# Refining a minibinder against an archaeal DNA repair methyltransferase

The target was an archaeal methylated-DNA--[protein]-cysteine S-methyltransferase: MSELVYNSPVGPLIISIHNQKVVGIKWETVASPKKGADKFQLDSFADETIKQLDNYFSGKTNSLGIKVQMQGTQFQKNVWKSLMRIPLGETRTYSDIAFEIGRPKAYRAVGSACARNKIPVIIPCHRVVGKNNVTGWSGNPGAKEWLLEHEKKNSFRE

The starting design was a 79-residue minibinder: DDDEDEFFSVRLPRNIVPILVDALAKKIEEDPDVDPETRRLYVSLYLQLRKRPRKPYYIQLDKEDIEILIKLLEEALKQ

Predicted starting complex, target first:
Amino acid sequence: MSELVYNSPVGPLIISIHNQKVVGIKWETVASPKKGADKFQLDSFADETIKQLDNYFSGKTNSLGIKVQMQGTQFQKNVWKSLMRIPLGETRTYSDIAFEIGRPKAYRAVGSACARNKIPVIIPCHRVVGKNNVTGWSGNPGAKEWLLEHEKKNSFRE
Amino acid sequence: DDDEDEFFSVRLPRNIVPILVDALAKKIEEDPDVDPETRRLYVSLYLQLRKRPRKPYYIQLDKEDIEILIKLLEEALKQ
């Protein structure tokens, strides 16, 4: 398993990679991890991941085609797969997701699954909204708002 | 394990979207034996596409979803 640090407009992201898949993203809240991860960032998957994030954050693309490894219960995976289908610049409610996965009463559990998303940004839990913008969000509150605004501005590109 | 986690950006041309929406609505209504995963895809696509974007629509789908989508489009275009 390797880590890379991606400097994004919403702060440094610690991206964990295993077997050519992203397995986690965390916001760095303090001094960056040791540079030991640099000697594991020589493969083409890490380079492609960086390239796609550069395109996303610069507004050059409206999608991310990065391989992920979803680890969780089958319910969580159903939720996270549904999130992947939400287009950039659009949002859904928790009830929308619950309906889509065949569990229309489970909107609170959908919120919990969104909050437990280990790969924010790529699995777009920020695109699910409710009465409180921070409900069902695993990152810092300012990042969710920034990502939504960023996508809104760039959804007019073609 | 490897293929199930890979998502692809799929471009849906504007003229295909209405055809697909009609086909999806029919499948959702007439679906006695469709497996749960395929039904989730149909519902997901229907909810996203019924607003019919004014420009090409991009959606992220895994390999299995793409195969299902191609089959659905082939059926819809045959009449």

The site combined a target loop around K67 and V68, a positively charged helix bearing K81, M84 and R85, and a helix bearing F99 and E100. The binder met it mainly with its N-terminal loop, second helix and second strand. All structures and effects on binding described here were computed rather than measured, and may be mistaken.

## Step 1. Position 44

Replacing S with D at position 44 had a negative predicted effect. In the binder's second helix, serine had hydrogen-bonded to target E100. Aspartate probably repelled that glutamate, although the variant could not be placed reliably. Serine stayed.

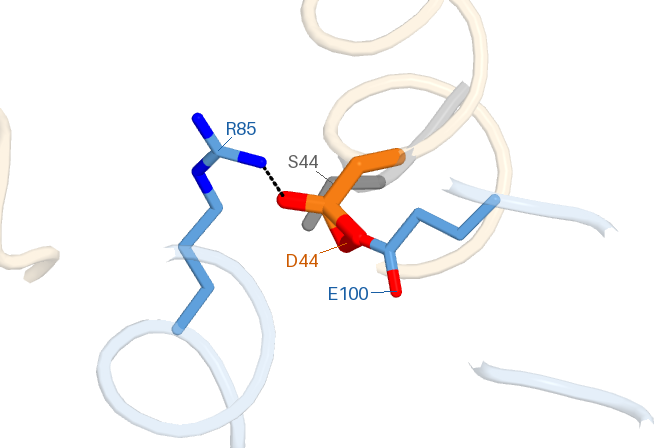
S to D at position 44, with the old side chain gray, the new one orange, and target R85 and E100 blue. Here and below, any dashes link polar atoms that lie close in one sampled model; only those that persist from model to model count as bonds in the text.

## Step 2. Position 44

For S to A at position 44, the predicted effect was neutral. Alanine still rested against target E100 without the hydrogen bond, suggesting that the bond was dispensable and that aspartate's problem had been its charge. The working design was unchanged.

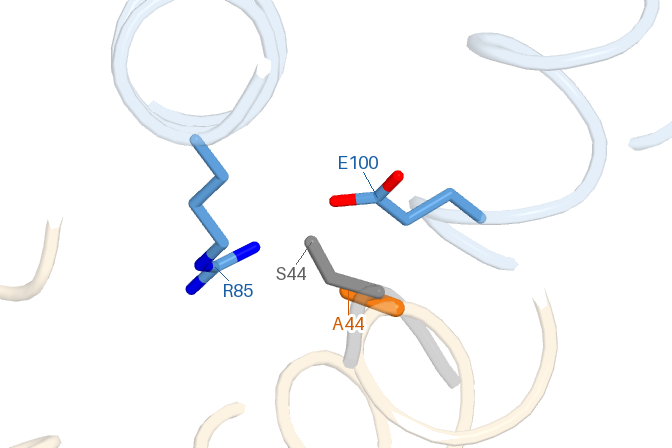
S to A at position 44, beside target R85 and E100.

## Step 3. Position 55

The replacement K to I at position 55 was neutral in the prediction and was not kept. This loop lysine had touched target E158, whereas isoleucine found no lasting partner. A new salt bridge between binder R52 and target E90 may have compensated.

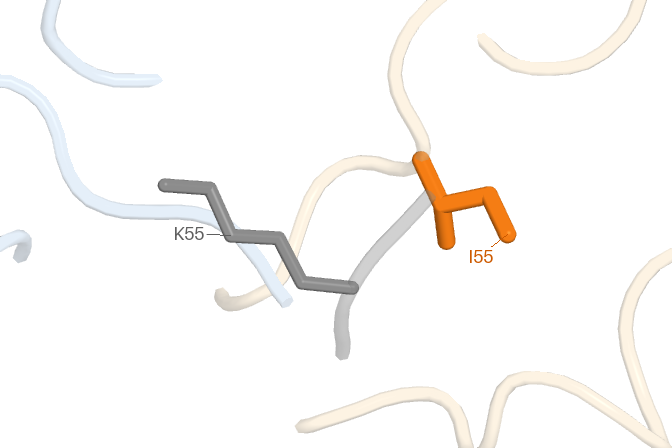
K to I at position 55, with the old binder laid onto the new pose and no target residue near enough to draw.

## Step 4. Position 58

Changing Y to F at position 58 had no appreciable predicted effect. Either ring, on the second strand, only grazed target N62 and P87, so the hydroxyl apparently contributed little. Binder D5 lost its backbone hydrogen bond to target V68 without evident cost. Tyrosine remained.

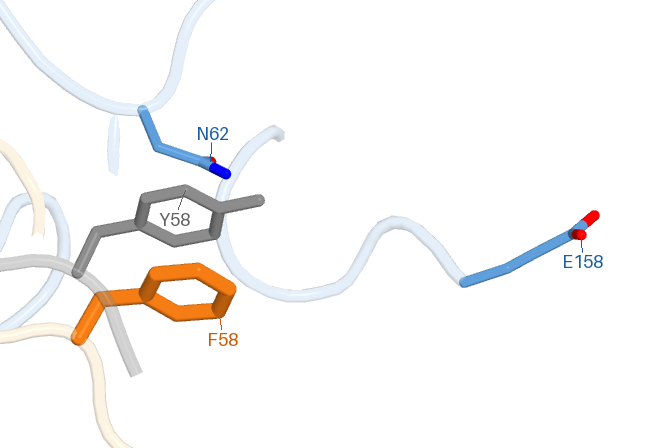
Y to F at position 58, with target N62 and E158.

## Step 5. Position 59

With I to V at position 59, the predicted effect was positive, and valine entered the working design. Isoleucine had only brushed target R85, and valine made no consistent contact. Its strand neighbours gained packing, Y58 against target F156 and Q60 against target R85, although binder E6 lost its salt bridge to target K67. The smaller side chain may have let the strand settle differently.

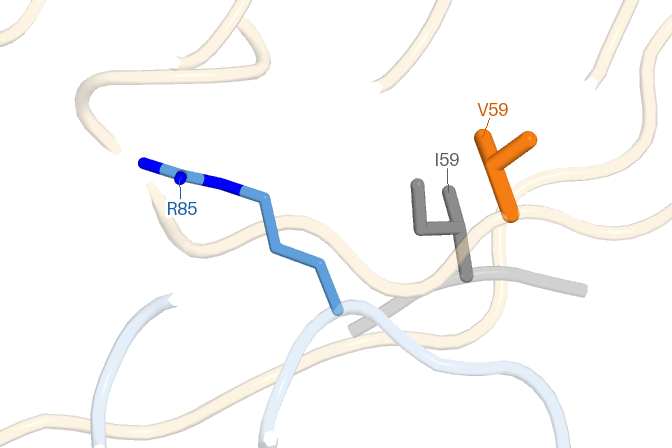
I to V at position 59, near target R85.

## Step 6. Position 43

Replacing V with A at position 43 had a positive predicted effect and was carried forward. Valine had lain against target F99 and E100; alanine kept only E100. A helical turn away, binder L47 gained contact with target D96, while binder Q48 and Y58 lost packing. Less bulk perhaps allowed the helix a better fit.

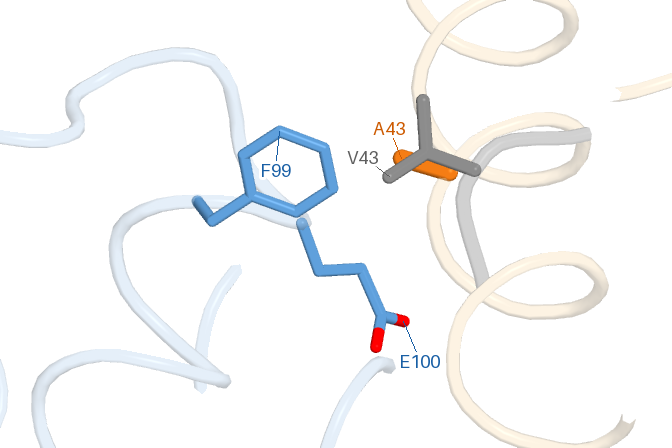
V to A at position 43, facing target F99 and E100.

## Step 7. Position 60

The predicted effect of Q to R at position 60 was negative, so glutamine stayed. Arginine preserved glutamine's packing against target R85 and P87 and added a hydrogen bond to the backbone of target L64. Placing a positive charge beside R85 may have outweighed that gain.

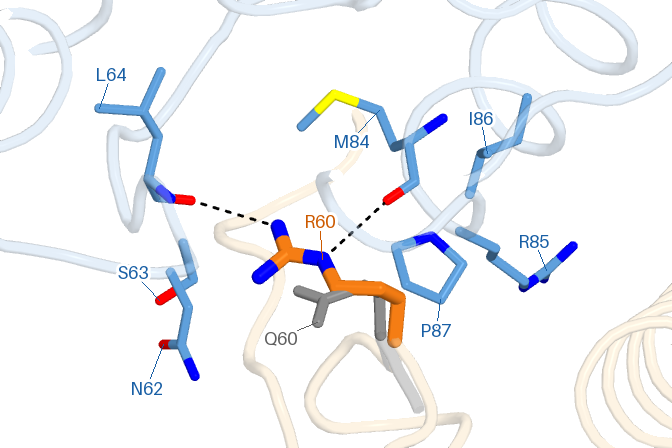
Q to R at position 60, among target residues including L64, R85 and P87.

## Step 8. Position 40

Changing R to A at position 40 gave a negative predicted effect. From the second helix, arginine had reached target N78 and I101, while alanine scarcely met the target. Binder E37 also lost its packing against target K81 and its salt bridge to target R85, suggesting a disturbance along the helix. Arginine was retained.

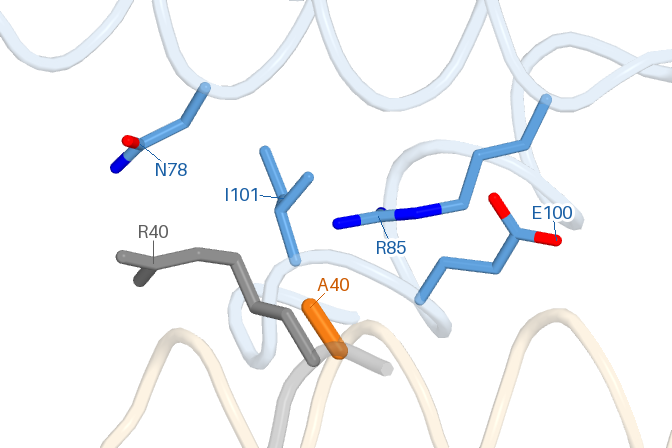
R to A at position 40, with target N78, R85, E100 and I101.

## Step 9. Position 4

For E to K at position 4, the predicted effect was neutral. Neither loop residue held a persistent target contact, which probably explained why reversing the charge mattered so little. Glutamate remained.

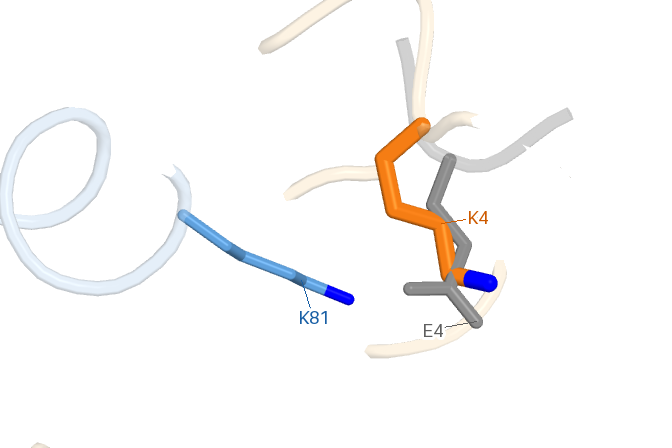
E to K at position 4, with target K81.

## Step 10. Positions 9 and 60

Together, S to R at position 9 and Q to A at position 60 had a strongly negative predicted effect, and both were discarded. Serine, on the first strand, had skimmed target N62 and S63, and glutamine had packed against target R85 and P87. The variant gave no dependable model of the complex. Crowding at position 9 and lost packing at position 60 were both plausible, but could not be separated.

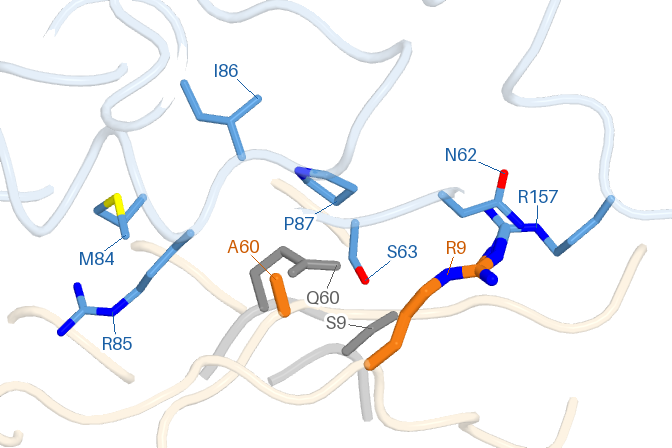
S to R at position 9 and Q to A at position 60, with target residues including N62, S63, R85 and P87.

## Step 11. Position 41

Replacing L with D at position 41 produced a large negative predicted effect. Leucine had rested against target R85; with aspartate, the binder's placement became uncertain. Although aspartate can pair with arginine, this helix position apparently needed a nonpolar surface against the long side chain. Leucine stayed.

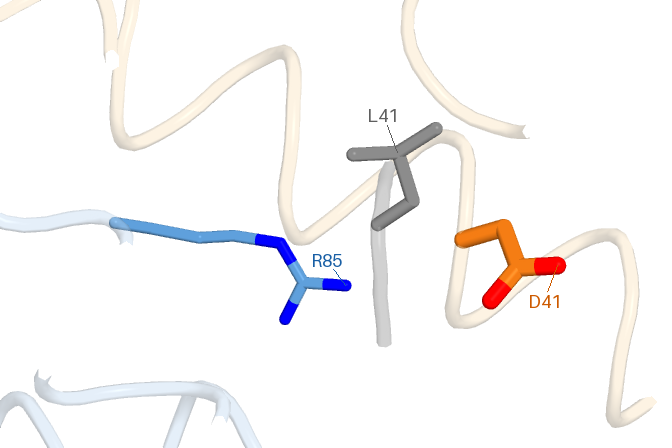
L to D at position 41, beside target R85.

## Step 12. Position 7

The predicted effect of F to D at position 7 was strongly negative. The ring had extended from the N-terminal loop onto target K81 and M84, and no reliable arrangement emerged without it. A short, charged group was presumably a poor partner for methionine and the hydrocarbon stem of lysine. Phenylalanine was kept.

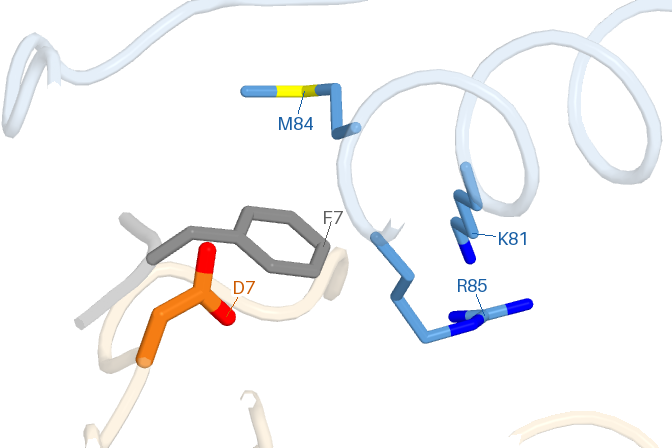
F to D at position 7, with target K81, M84 and R85.

## Step 13. Position 6

Changing E to Q at position 6 had a positive predicted effect and updated the working design. Glutamine kept the packing against target K67 and added a hydrogen bond to the backbone of target G65. Unlike glutamate, its amide can donate to a backbone carbonyl, a likely source of the gain. Binder Q48 also regained contact with target P87.

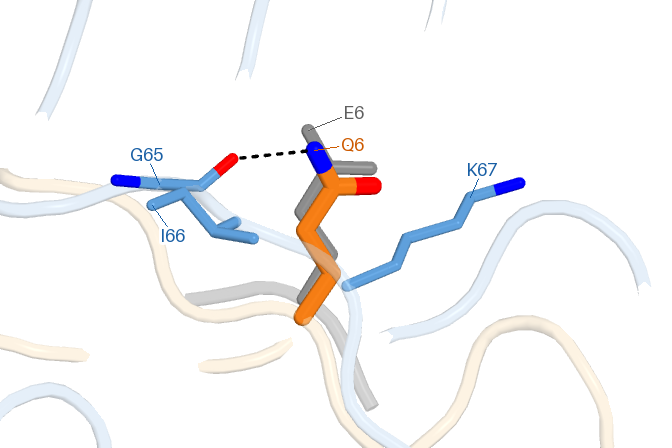
E to Q at position 6, alongside target G65, I66 and K67.

## Step 14. Position 40

With R to D at position 40, the predicted effect was strongly negative, and the replacement was dropped. Aspartate touched target I101 but no longer N78, and binder E37 again lost its salt bridge to target R85. Negative charge near target E100 may have made this more costly than alanine.

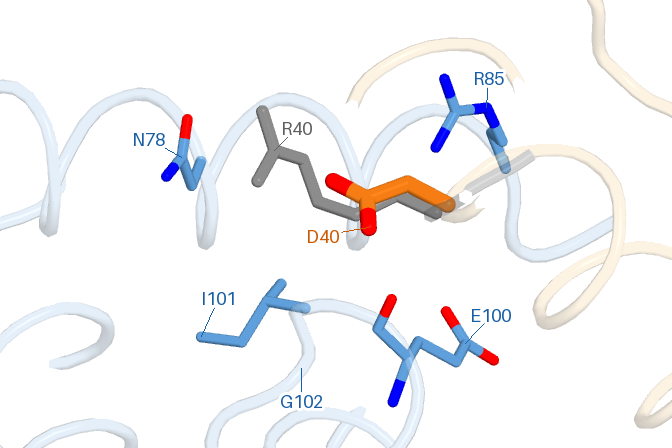
R to D at position 40, with target residues including N78, R85, E100 and I101.

## Step 15. Positions 5 and 60

Combining D to V at position 5 with Q to N at position 60 gave a positive predicted effect, and both joined the working design. Valine preserved the backbone hydrogen bond with target V68 and the packing against M70, while trading packing on V68 for K81 and M84, a patch suited to a nonpolar group. Asparagine left target P87, stayed against R85 and hydrogen-bonded to the backbones of M84 and I86.

The binder's N-terminal loop also engaged further: D3 formed a backbone hydrogen bond with target M70 and touched K77, and binder E4 formed a salt bridge with target K21. Neither replacement was tested alone, so the credit could not be divided.

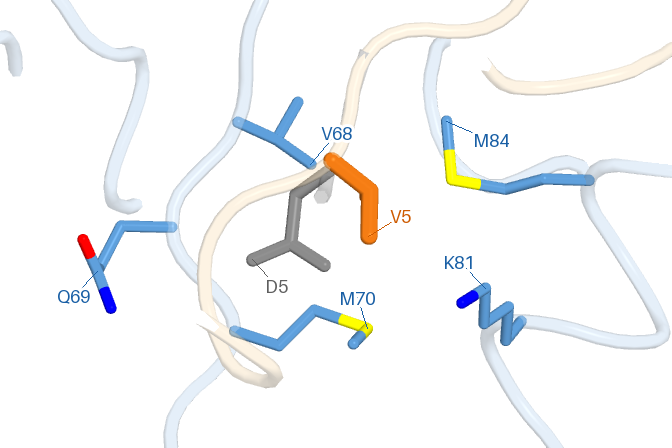
D to V at position 5, with target V68, Q69, M70, K81 and M84.

## Step 16. Position 4

The replacement E to P at position 4 had a neutral predicted effect and was not adopted. Proline kept glutamate's packing against target K21 and K67 but lost the salt bridges. Binder D3 released target M70 and K77, while binder D2 gained a backbone hydrogen bond to target Q69. That bond, or a stiffer loop, may have balanced the losses.

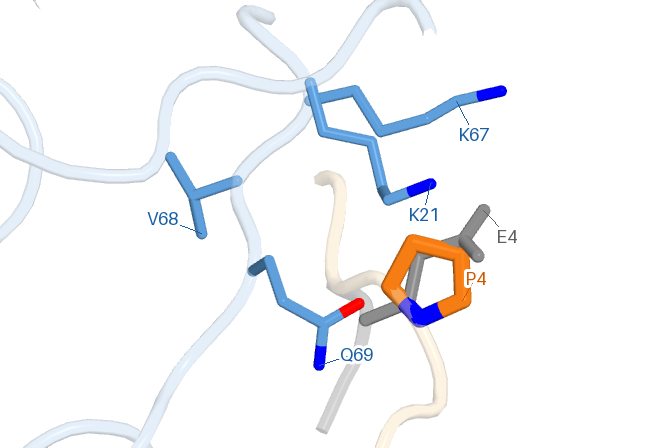
E to P at position 4, near target K21, K67, V68 and Q69.

## Step 17. Position 6

Changing Q to L at position 6 left the prediction essentially unchanged. Leucine gave up the hydrogen bond to target G65 but added I66 to the packing against G65 and K67, apparently an even exchange. Glutamine stayed.

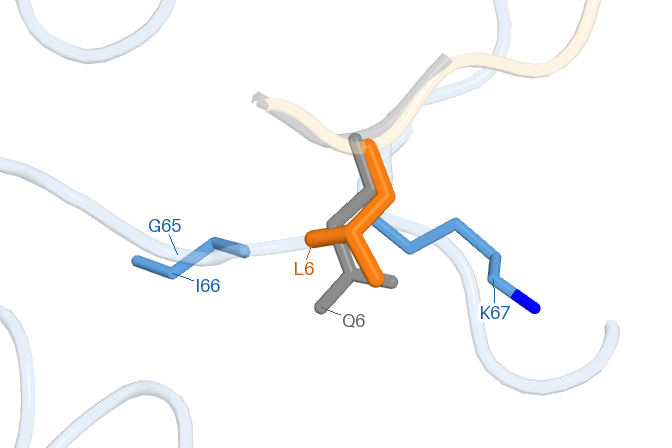
Q to L at position 6, alongside target G65, I66 and K67.

## Step 18. Position 40

Tried on the current working design, R to A at position 40 had a neutral predicted effect and was not kept. Alanine lost arginine's hydrogen bond to target N78 and its packing against N78 and I101. Unlike in step 8, however, binder E37 kept its contacts. The intervening replacements may have made the interface less dependent on arginine.

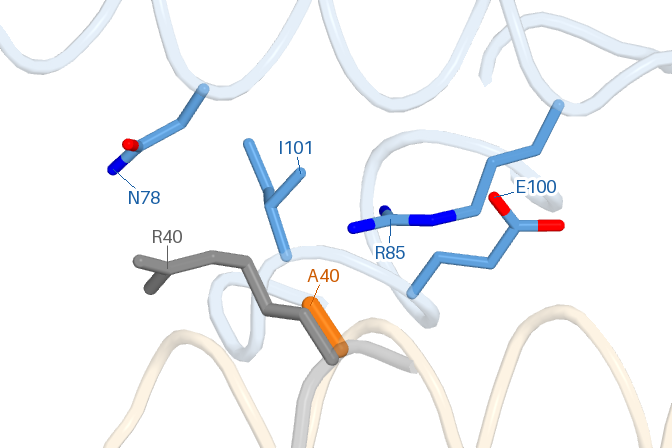
R to A at position 40, with target N78, R85, E100 and I101.

## What this target wants from a binder

The best design was the one from step 15: DDDEVQFFSVRLPRNIVPILVDALAKKIEEDPDVDPETRRLYASLYLQLRKRPRKPYYVNLDKEDIEILIKLLEEALKQ

It carried D to V at position 5, E to Q at position 6, V to A at position 43, I to V at position 59 and Q to N at position 60. Their combined predicted effect was strongly positive.

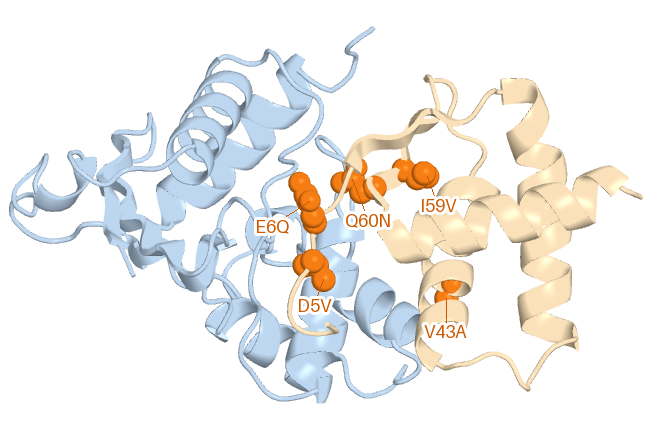
The final complex, with the target pale blue, the binder pale orange and side chains that differ from the start as orange spheres.

The predictions favored nonpolar side chains at binder positions 5, 7 and 41, covering target M70, K81, M84 and R85, with acidic binder residues E37, D62 and D65 pairing with the charges of K81 and R85. Amides at positions 6 and 60 reached the target backbone, although leucine served equally at 6, and V5 and N60 were supported only as a pair. Small residues suited positions 43 and 44, opposite target E100, and valine suited 59. Arginine at 40 helped in one context and was dispensable in another.

The predictions disfavored aspartate at positions 7, 40, 41 and 44, arginine at 60, and the pairing of arginine at 9 with alanine at 60. Even beside the target's positive charges, they preferred preserving nonpolar packing to adding an acid.